Substitutions in a minibinder against a bacterial Asp/Glu racemase

Target sequence: MLTKIFPYEIDSRFEETPSVGLIVLATDYTIEDEFRLILEKFPTVRLHHSRIANTDSITLESLADMNGRITDCASILTPGSEIDVIAYGCTSATMTIGEEEVFRLIRRAKPESTVTTPITAAFAAFGAFGAKRIGLITPYIEEVNKTVARHIQRGGFDVPVLGTFEEDRDSVVSRISQASIEKAVWEITQSNEVDAVFVSCTSIKMVRFCEQLEKDIGLPITSSNHAMAWHTLRLAGLATQPRGLGSLFSKLLD

Starting minibinder, 66 residues: NRPLTEEEFAREVRERLGLEYDPESGRLRGPRRRRSRRLQAMLRRLRNGMRVDESEFEEEARRARR

Here is the predicted structure of the unmutated complex.
């Protein structure tokens, strides 16, 4: 057997390529497909994934364990390399320990990264729309819905209407049909004074049909995944305004 | 809220970060050129007319001084 050793040179463009990291709940069936659809319009972006185990209960012990898991999960996004922006696709940790603590834990592993979350990105999207009266759609039960609406209200927005599928199992939510989502959006906008719609949950699919739905409804529409991908890309400094992804992608950061 | 011209960008980088921008090469020059991903992302936002907070400039200016 003959062995040959080849010389090589480094592709200098690697360091210039924007990089993004996506932290995904172990139970999420949807967010990665939605980011893939969007990043087809941003072909120079490197996307790296890391999945984090979920917990069903909130205790002092589970919170301490969750803190370690967040940092560890972030640390395996290209170990030894910096990442421009990390999107944290987890509502439960954000609602439990707050956005600032999530940012701190991720930056412990990746100190050079900017961080966003679904709700962080949603507020940026509302600002970009110039929206104040948010029609909210969720899959959640009433207690969780009240918490989400309160978060948005504390952010300085009104939530005059909330509609829910009342299904919080991720495996079921990921299979809610396009037609059901379209009907829910139509119903909450017909007799309510909203100026944008937010579909809250990373397990609900929206990206594939968001643009057509906006045209049918006549109002700005976004979702957890849609807003978070947009915000991630804008924070990374990408100004491309692709067609086919809805009106949010015609906006830059305020 | 518009992209900066080459001259505007070079001025912002020089005045706020203490770095020189070379328009021919499209690269930053200075005592020690930085390759931080955070700085690169911030500069892309600045160049494209997106908001960069004053505290973000101050932090990057501190890091760039050495």
């Amino acid at each position: 057997m003959l062995t040959k050793i080849f010389p090589y040179e480094i592709d200098s463009r690697f360091e210039e390529t924007p990089s993004v990291g996506l932290i995904v709940l172990a139970t999420d069936y949807t967010i990665e497909d939605e980011f893939r659809l969007i990043l087809e319009k941003f072909p120079t972006v490197r996307l790296h994934h890391s999945r984090i185990a979920n917990t069903d209960s909130i205790t002092l012990e589970s919170l301490a364990d969750m803190n370690g898991r967040i940092t560890d999960c972030a640390s395996i996004l290209t170990p030894g390399s910096e990442i421009d922006v990390i999107a944290y696709g987890c509502t439960s940790a954000t609602m439990t320990i707050g956005e600032e603590e999530v940012f701190r834990l991720i930056r412990r592993a990746k100190p050079e990264s900017t961080v966003t979350t679904p709700i962080t990105a949603a507020f940026a999207a509302f600002g970009a729309f110039g929206a104040k009266r948010i029609g909210l759609i969720t899959p959640y039960i009433e207690e969780v819905n009240k918490t989400v609406a309160r978060h948005i209200q504390r952010g300085g927005f009104d939530v005059p209407v909330l509609g829910t599928f009342e299904e919080d199992r991720d495996s079921v939510v990921s299979r809610i049909s396009q037609a059901s989502i379209e009907k829910a959006v139509w119903e909450i906008t017909q007799s309510n004074e909203v100026d944008a719609v937010f579909v809250s949950c990373t397990s609900i699919k929206m990206v594939r049909f968001c643009e057509q739905l906006e045209k049918d409804i006549g109002l700005p529409i976004t979702s957890s995944n849609h807003a978070m991908a947009w915000h991630t890309l804008r924070l990374a400094g990408l100004a491309t305004q692709p067609r086919g992804l809805g009106s949010l992608f015609s906006k830059l950061l305020d | 809220n518009r992209p900066l011209t080459e001259e505007e960008f070079a001025r912002e980088v020089r005045e706020r970060l203490g770095l020189e921008y070379d328009p021919e090469s499209g690269r930053l020059r200075g005592p020690r050129r930085r390759r931080s991903r955070r700085l690169q992302a911030m500069l892309r936002r600045l160049r494209n007319g997106m908001r960069v907070d004053e505290s973000e400039f101050e932090e990057e200016a501190r890091r760039a001084r050495r």

The site on the racemase combined acidic residues (Glu82, Asp84, Glu112) with a largely nonpolar stretch from Leu235 to Ala239 and the chain's tail, Leu252 to Asp254. The binder met it mainly through its arginine-rich second helix and the following loop. Every structure and binding effect described here was computed, and none was measured. Each mutant was made from, and compared with, the best design so far, called the template; substituted positions always belong to the binder.

Mutant 1 combined R37S and M50E. Arg37, in helix 2, had formed a salt bridge with target Asp84 and hydrogen bonds around Glu15, Thr17 and Ser19, while loop residue Met50 lay against target Arg234, Gly237, Ala239, Leu252 and Leu253. Predicted affinity fell, and no reliable binding pose emerged. Removing a positive charge from an acidic patch and putting a carboxylate among leucines could each have been responsible.

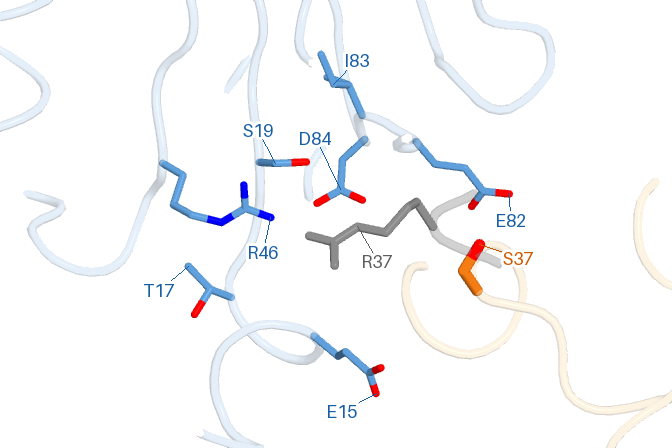
R37S near target Glu15, Glu82 and Asp84, with the old side chain gray, the new one orange and target residues blue. The close-ups each come from a single predicted structure, whose polar contacts are dashed; the text counts only contacts that most of the models share.

Mutant 2 carried S36M and A41L in helix 2. Ser36 had hydrogen-bonded to target Glu112, and Ala41 had touched Ala236. The pair was predicted to be advantageous and became the template. Met36 only grazed Glu112, but Leu41 reached both Asp84 and Ala236. Binder Arg37 left target Glu15 and Thr17 and gained contact with Glu112, while binder Arg38 and Arg45 reached Arg107 and Leu253, respectively. Leucine plausibly filled space that alanine had left, though its contribution was not isolated.

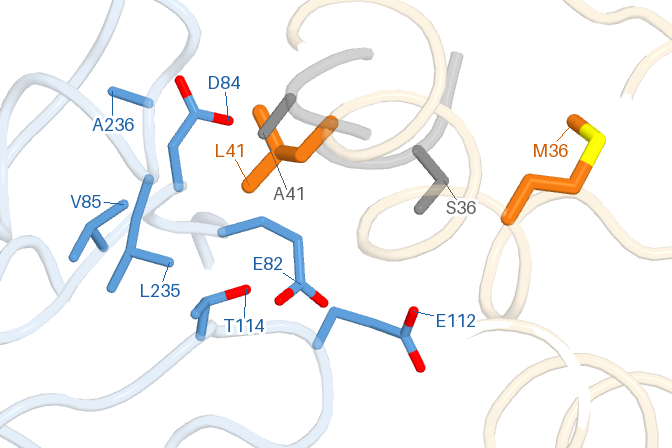
A41L and S36M with target Asp84, Glu112 and Ala236.

Mutant 3 made the single substitution M36N, at a residue that had just brushed target Glu112. It ranked worse and could not be placed with confidence. So faint a contact hardly explained this; asparagine's poor fit in helices may have mattered.

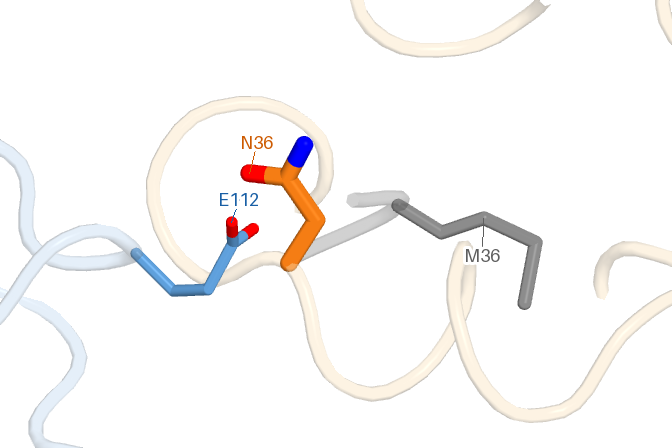
M36N beside target Glu112.

Mutant 4 paired R37N with R45V. Arg37 had rested against target Glu82 and Glu112 and paired with Asp84, and Arg45, further along helix 2, had covered Leu235 and Leu253. Predicted affinity dropped sharply, leaving no dependable pose. Both replacements were shorter, uncharged and less suited to a helix, so either could have undermined the interface.

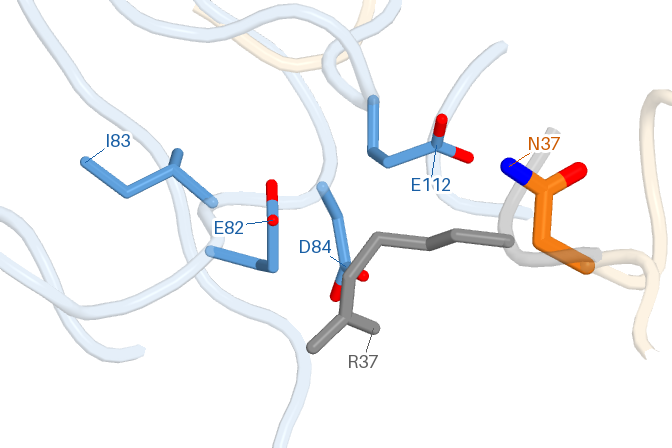
R37N with target Glu82, Asp84 and Glu112.

Mutant 5 introduced R34K, R38M and L41M, all in helix 2. Arg34 had skimmed target Glu82 and Glu112. Arg38 had hydrogen-bonded to the backbone of target Pro111 and Ser113, and Leu41 had sat on Asp84 and Ala236. The mutant was expected to be a much weaker binder, with an uncertain pose. Methionine could not reproduce the hydrogen bonds of an arginine side chain, making R38M a likely but unproven cause.

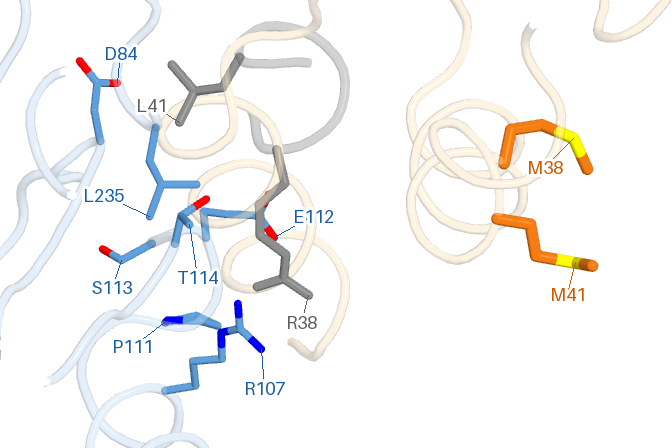
R38M and L41M with target Asp84, Pro111, Glu112 and Ser113.

Mutant 6 contained R37Q, R38P and R51Q. These arginines had supplied, in order, the salt bridge to target Asp84, the bonds to the Pro111 and Ser113 backbone, and a loop contact with Asp254. The set was predicted to be severely damaging, and no convincing complex resulted. It removed positive charge facing an acidic surface, and proline may also have distorted helix 2.

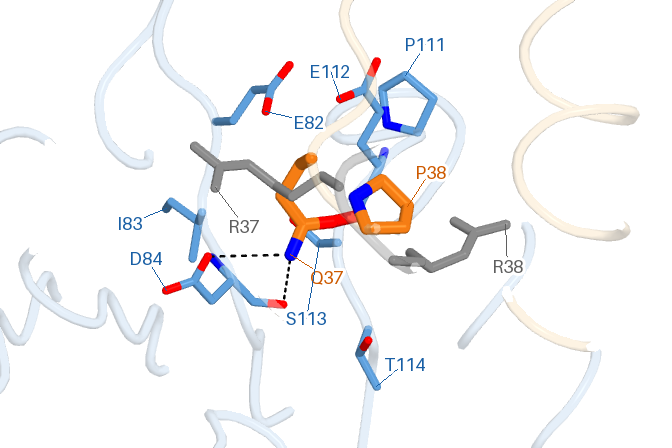
R37Q and R38P with target Asp84, Pro111, Glu112 and Ser113.

Mutant 7 joined L41I to M50Y. Leu41 had contacted target Asp84 and Ala236, and Met50 had nestled between the Arg234–Ala239 stretch and the tail leucines. It ranked far worse, without a trustworthy pose. Both positions remained largely hydrophobic, which suggested that shape mattered: isoleucine branches close to the backbone, and tyrosine is bulkier and stiffer than methionine.

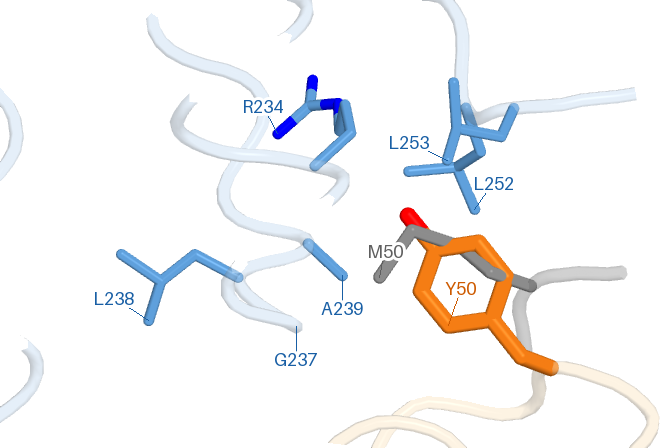
M50Y among target Arg234, Gly237, Ala239, Leu252 and Leu253.

Mutant 8 carried R35Y and G49F. Arg35 in helix 2 had only lightly touched target Glu112, as had Gly49, in the following loop, with Leu252. Predicted affinity fell steeply, and the binder's placement became uncertain. The lost contacts were too slight to explain this. Glycine may have allowed a turn that phenylalanine could not, or either ring may have crowded the interface.

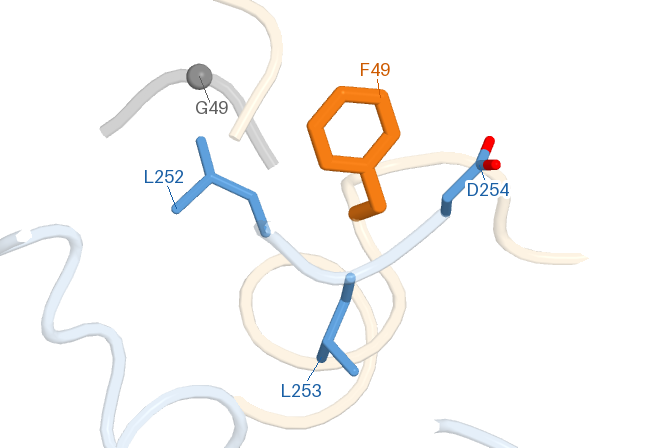
G49F near target Leu252, Leu253 and Asp254.

Mutant 9 changed only the loop arginine lying against target Asp254, through R51S. Predicted affinity rose, and this became the template. Ser51 made just glancing contact with Leu253 and Asp254; binder Asn48 settled against target Ala239, while binder Arg45 left Leu253. These shifts gave no clear reason for the gain, but suggested that a long side chain at 51 was dispensable.

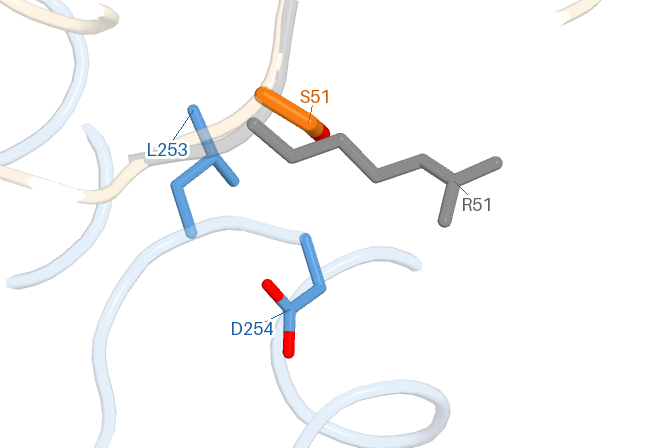
R51S beside target Leu253 and Asp254.

Mutant 10 combined R37K, S51R and A64V. Arg37 had been forming salt bridges with target Glu82 and Asp84, Ser51 had grazed the target's tail, and Ala64 in helix 3 had no lasting contact. The mutant ranked better and replaced the template. Lys37 kept the Asp84 bridge and touched Glu82, Ile83 and Glu112. The restored Arg51 lay on Asp254 and made a backbone-to-backbone hydrogen bond with Leu253, while Val64 stayed clear of the target. Lysine apparently suited the acidic patch, but the gain could not be assigned to one substitution.

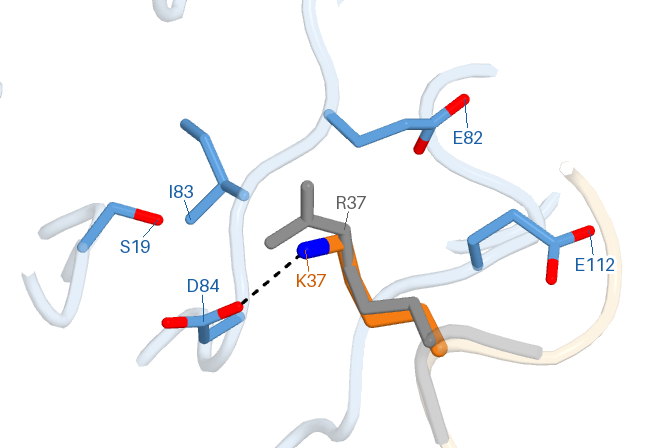
R37K with target Glu82, Ile83, Asp84 and Glu112.

Mutant 11 made R44N and R45I in helix 2. Arg44 had hydrogen-bonded to the backbone of target Ala236 and touched Gly237, and Arg45 had lain along Leu235. The pair was predicted to be highly damaging and gave no credible pose. Arginine offers a long aliphatic stem ending in hydrogen-bond donors, and the shorter replacements probably lacked the reach for this stretch.

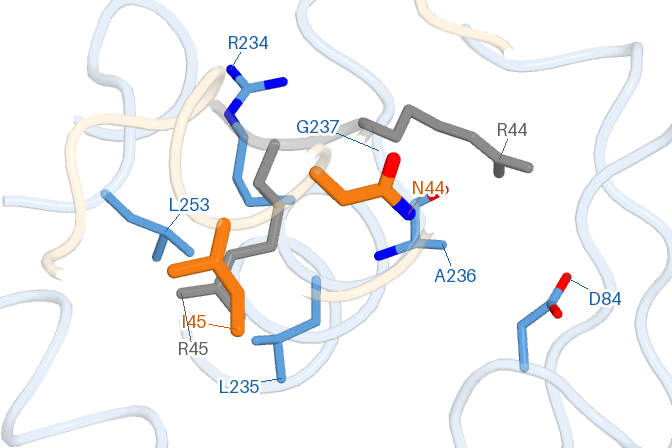
R44N and R45I with target Leu235, Ala236 and Gly237.

Mutant 12 carried R38Q alone. Arg38 had bonded to the backbone of target Pro111 and Ser113 and pressed against Glu112, Ser113 and the like-charged Arg107. The mutant was expected to be a far weaker binder. Gln38 hydrogen-bonded instead to Thr114 and the Glu112 backbone, and binder Arg63 came near target Arg107. The new bonds evidently did not compensate, implying that arginine's length and charge suited this loop despite the nearby positive residue.

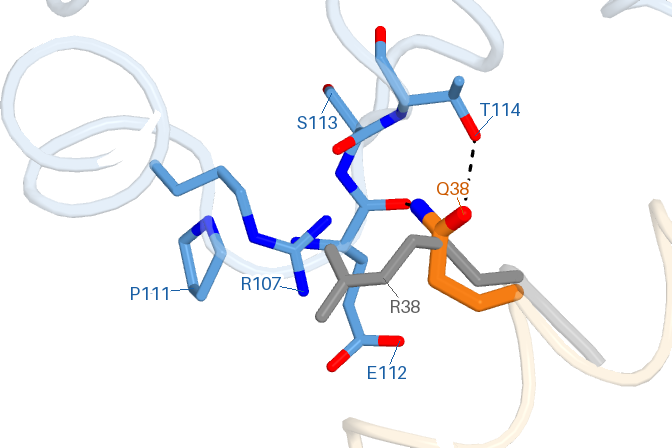
R38Q with target Arg107 and the stretch from Pro111 to Thr114.

Mutant 13 paired L19A, in a loop, with A61V, in helix 3. Neither original residue had touched the target consistently. Predicted affinity rose, and the mutant became the template. The new residues also stayed off the target, while binder Lys37 lost its salt bridge to Asp84 and gained a hydrogen bond from its backbone to Glu112. The benefit was presumably indirect, perhaps through the binder's own packing.

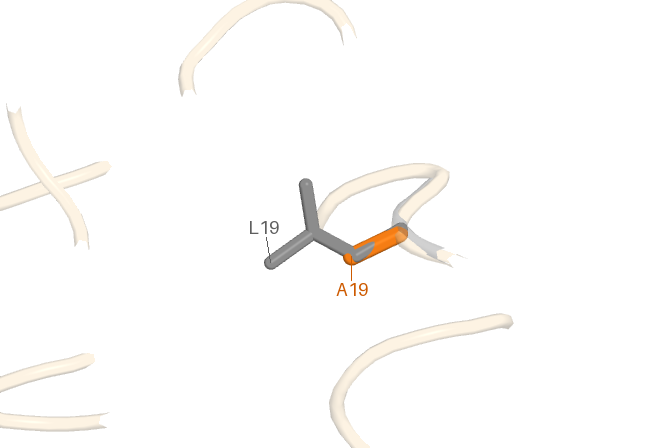
L19A, with no target residue close enough to be drawn.

Mutant 14 made R65L near the end of helix 3, where arginine had no persistent target contact. It was predicted to be tolerated, ranking about level with the template, which was retained. Leucine made no lasting contact either, consistent with a position outside the interface.

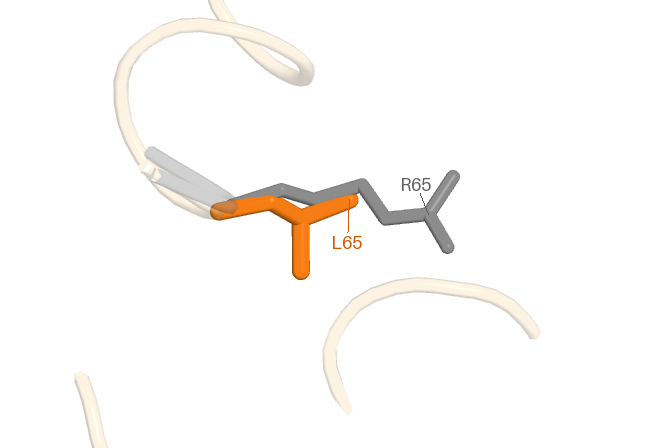
R65L, with no target residue within drawing range.

Mutant 15 introduced E12A in helix 1 and Y21A in strand 1, where neither side chain had engaged the target steadily. The pair was predicted to be advantageous and was carried forward as the template. The alanines formed no stable contacts, so the interface did not explain the gain; an effect on the binder's fold was possible.

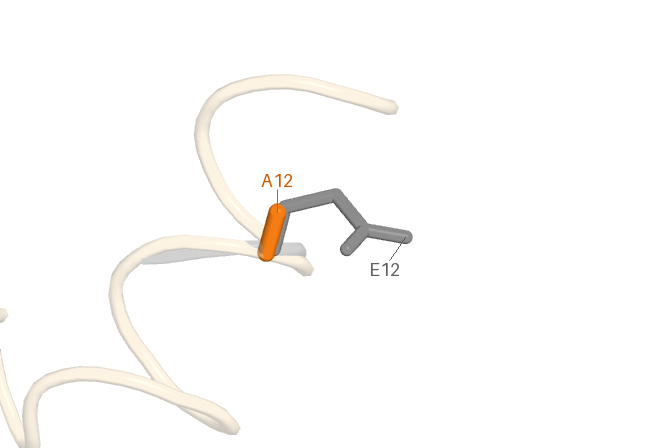
E12A, with no target residue near enough to show.

Mutant 16 combined M50L and R51M. Met50 had touched target Arg234, Gly237, Leu252 and Leu253, and Arg51 had bonded to the Leu253 backbone and rested on Asp254. It ranked worse. Leu50 gained Ala239 but lost Leu253, Met51 preserved both interactions of the arginine, and binder Arg44 formed a salt bridge with target Asp84. Leucine's shorter reach or the loss of charge beside Asp254 may have been the cost.

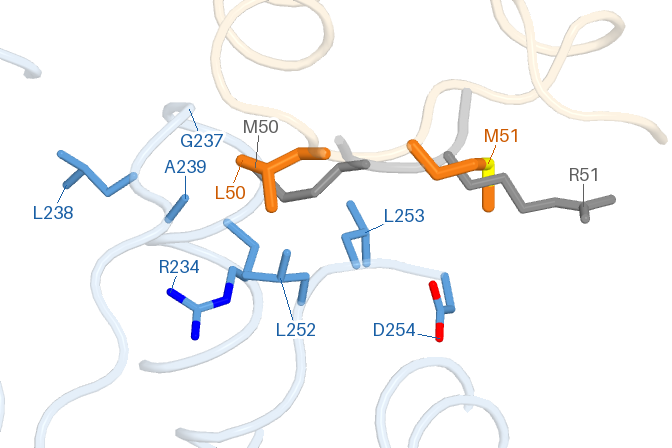
M50L and R51M with target Arg234, Ala239 and Leu252 to Asp254.

Mutant 17 carried L41F and R51Y, replacing the leucine on target Asp84 and Ala236 and the arginine on Leu253 and Asp254. Predicted affinity fell greatly, and no pose could be trusted. Phenylalanine may have been too large for the space at 41, although a contribution from tyrosine could not be excluded.

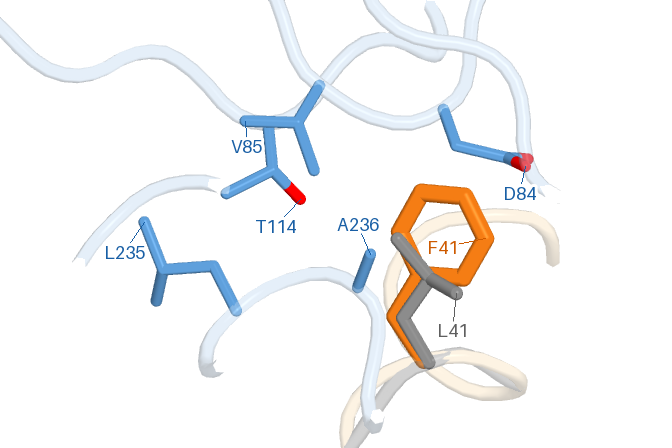
L41F with target Asp84, Val85, Thr114 and Ala236.

The best design overall was mutant 15, which carried E12A, L19A, Y21A, S36M, R37K, A41L, A61V and A64V. It ranked far above the starting design, and its interface was modelled with confidence.

Final sequence: NRPLTEEEFARAVRERLGAEADPESGRLRGPRRRRMKRLQLMLRRLRNGMRVDESEFEEEVRRVRR

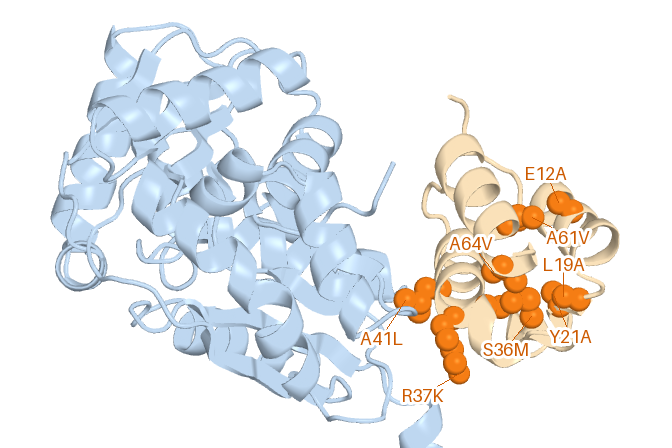
The final complex, with the target pale blue, the binder pale orange and side chains that differ from the start as orange spheres.

The predictions favored a binder whose second helix and following loop spanned the target's Pro111–Thr114 segment, Arg234–Ala239 stretch and tail. The clearest preference was for arginine at binder position 38, bonding to the backbone of target Pro111 and Ser113; even glutamine was heavily penalized. Position 37 did best with a long, positive side chain near the acidic patch, although the salt bridge to target Asp84 was dispensable. Binder Arg44, Arg45 and Asn48 followed the target from Leu235 to Ala239, the last two bonding to its backbone, and binder Arg63 paired with target Glu112.

The favored nonpolar contacts came from binder Leu41, on target Asp84 and Ala236, and from flexible binder Met50, reaching the target's tail leucines. Methionine was preferred to asparagine at 36. Position 51 accepted serine or arginine, and its final bond to target Leu253 used the backbone. The predictions argued against short or helix-breaking replacements for arginines 37, 38, 44 and 45, against reshaping the side chains at 41 and 50, and against replacing Gly49 with a bulky residue, though most of that evidence came from combined substitutions. They also favored some alanine and valine substitutions away from the interface, for reasons the contacts did not reveal.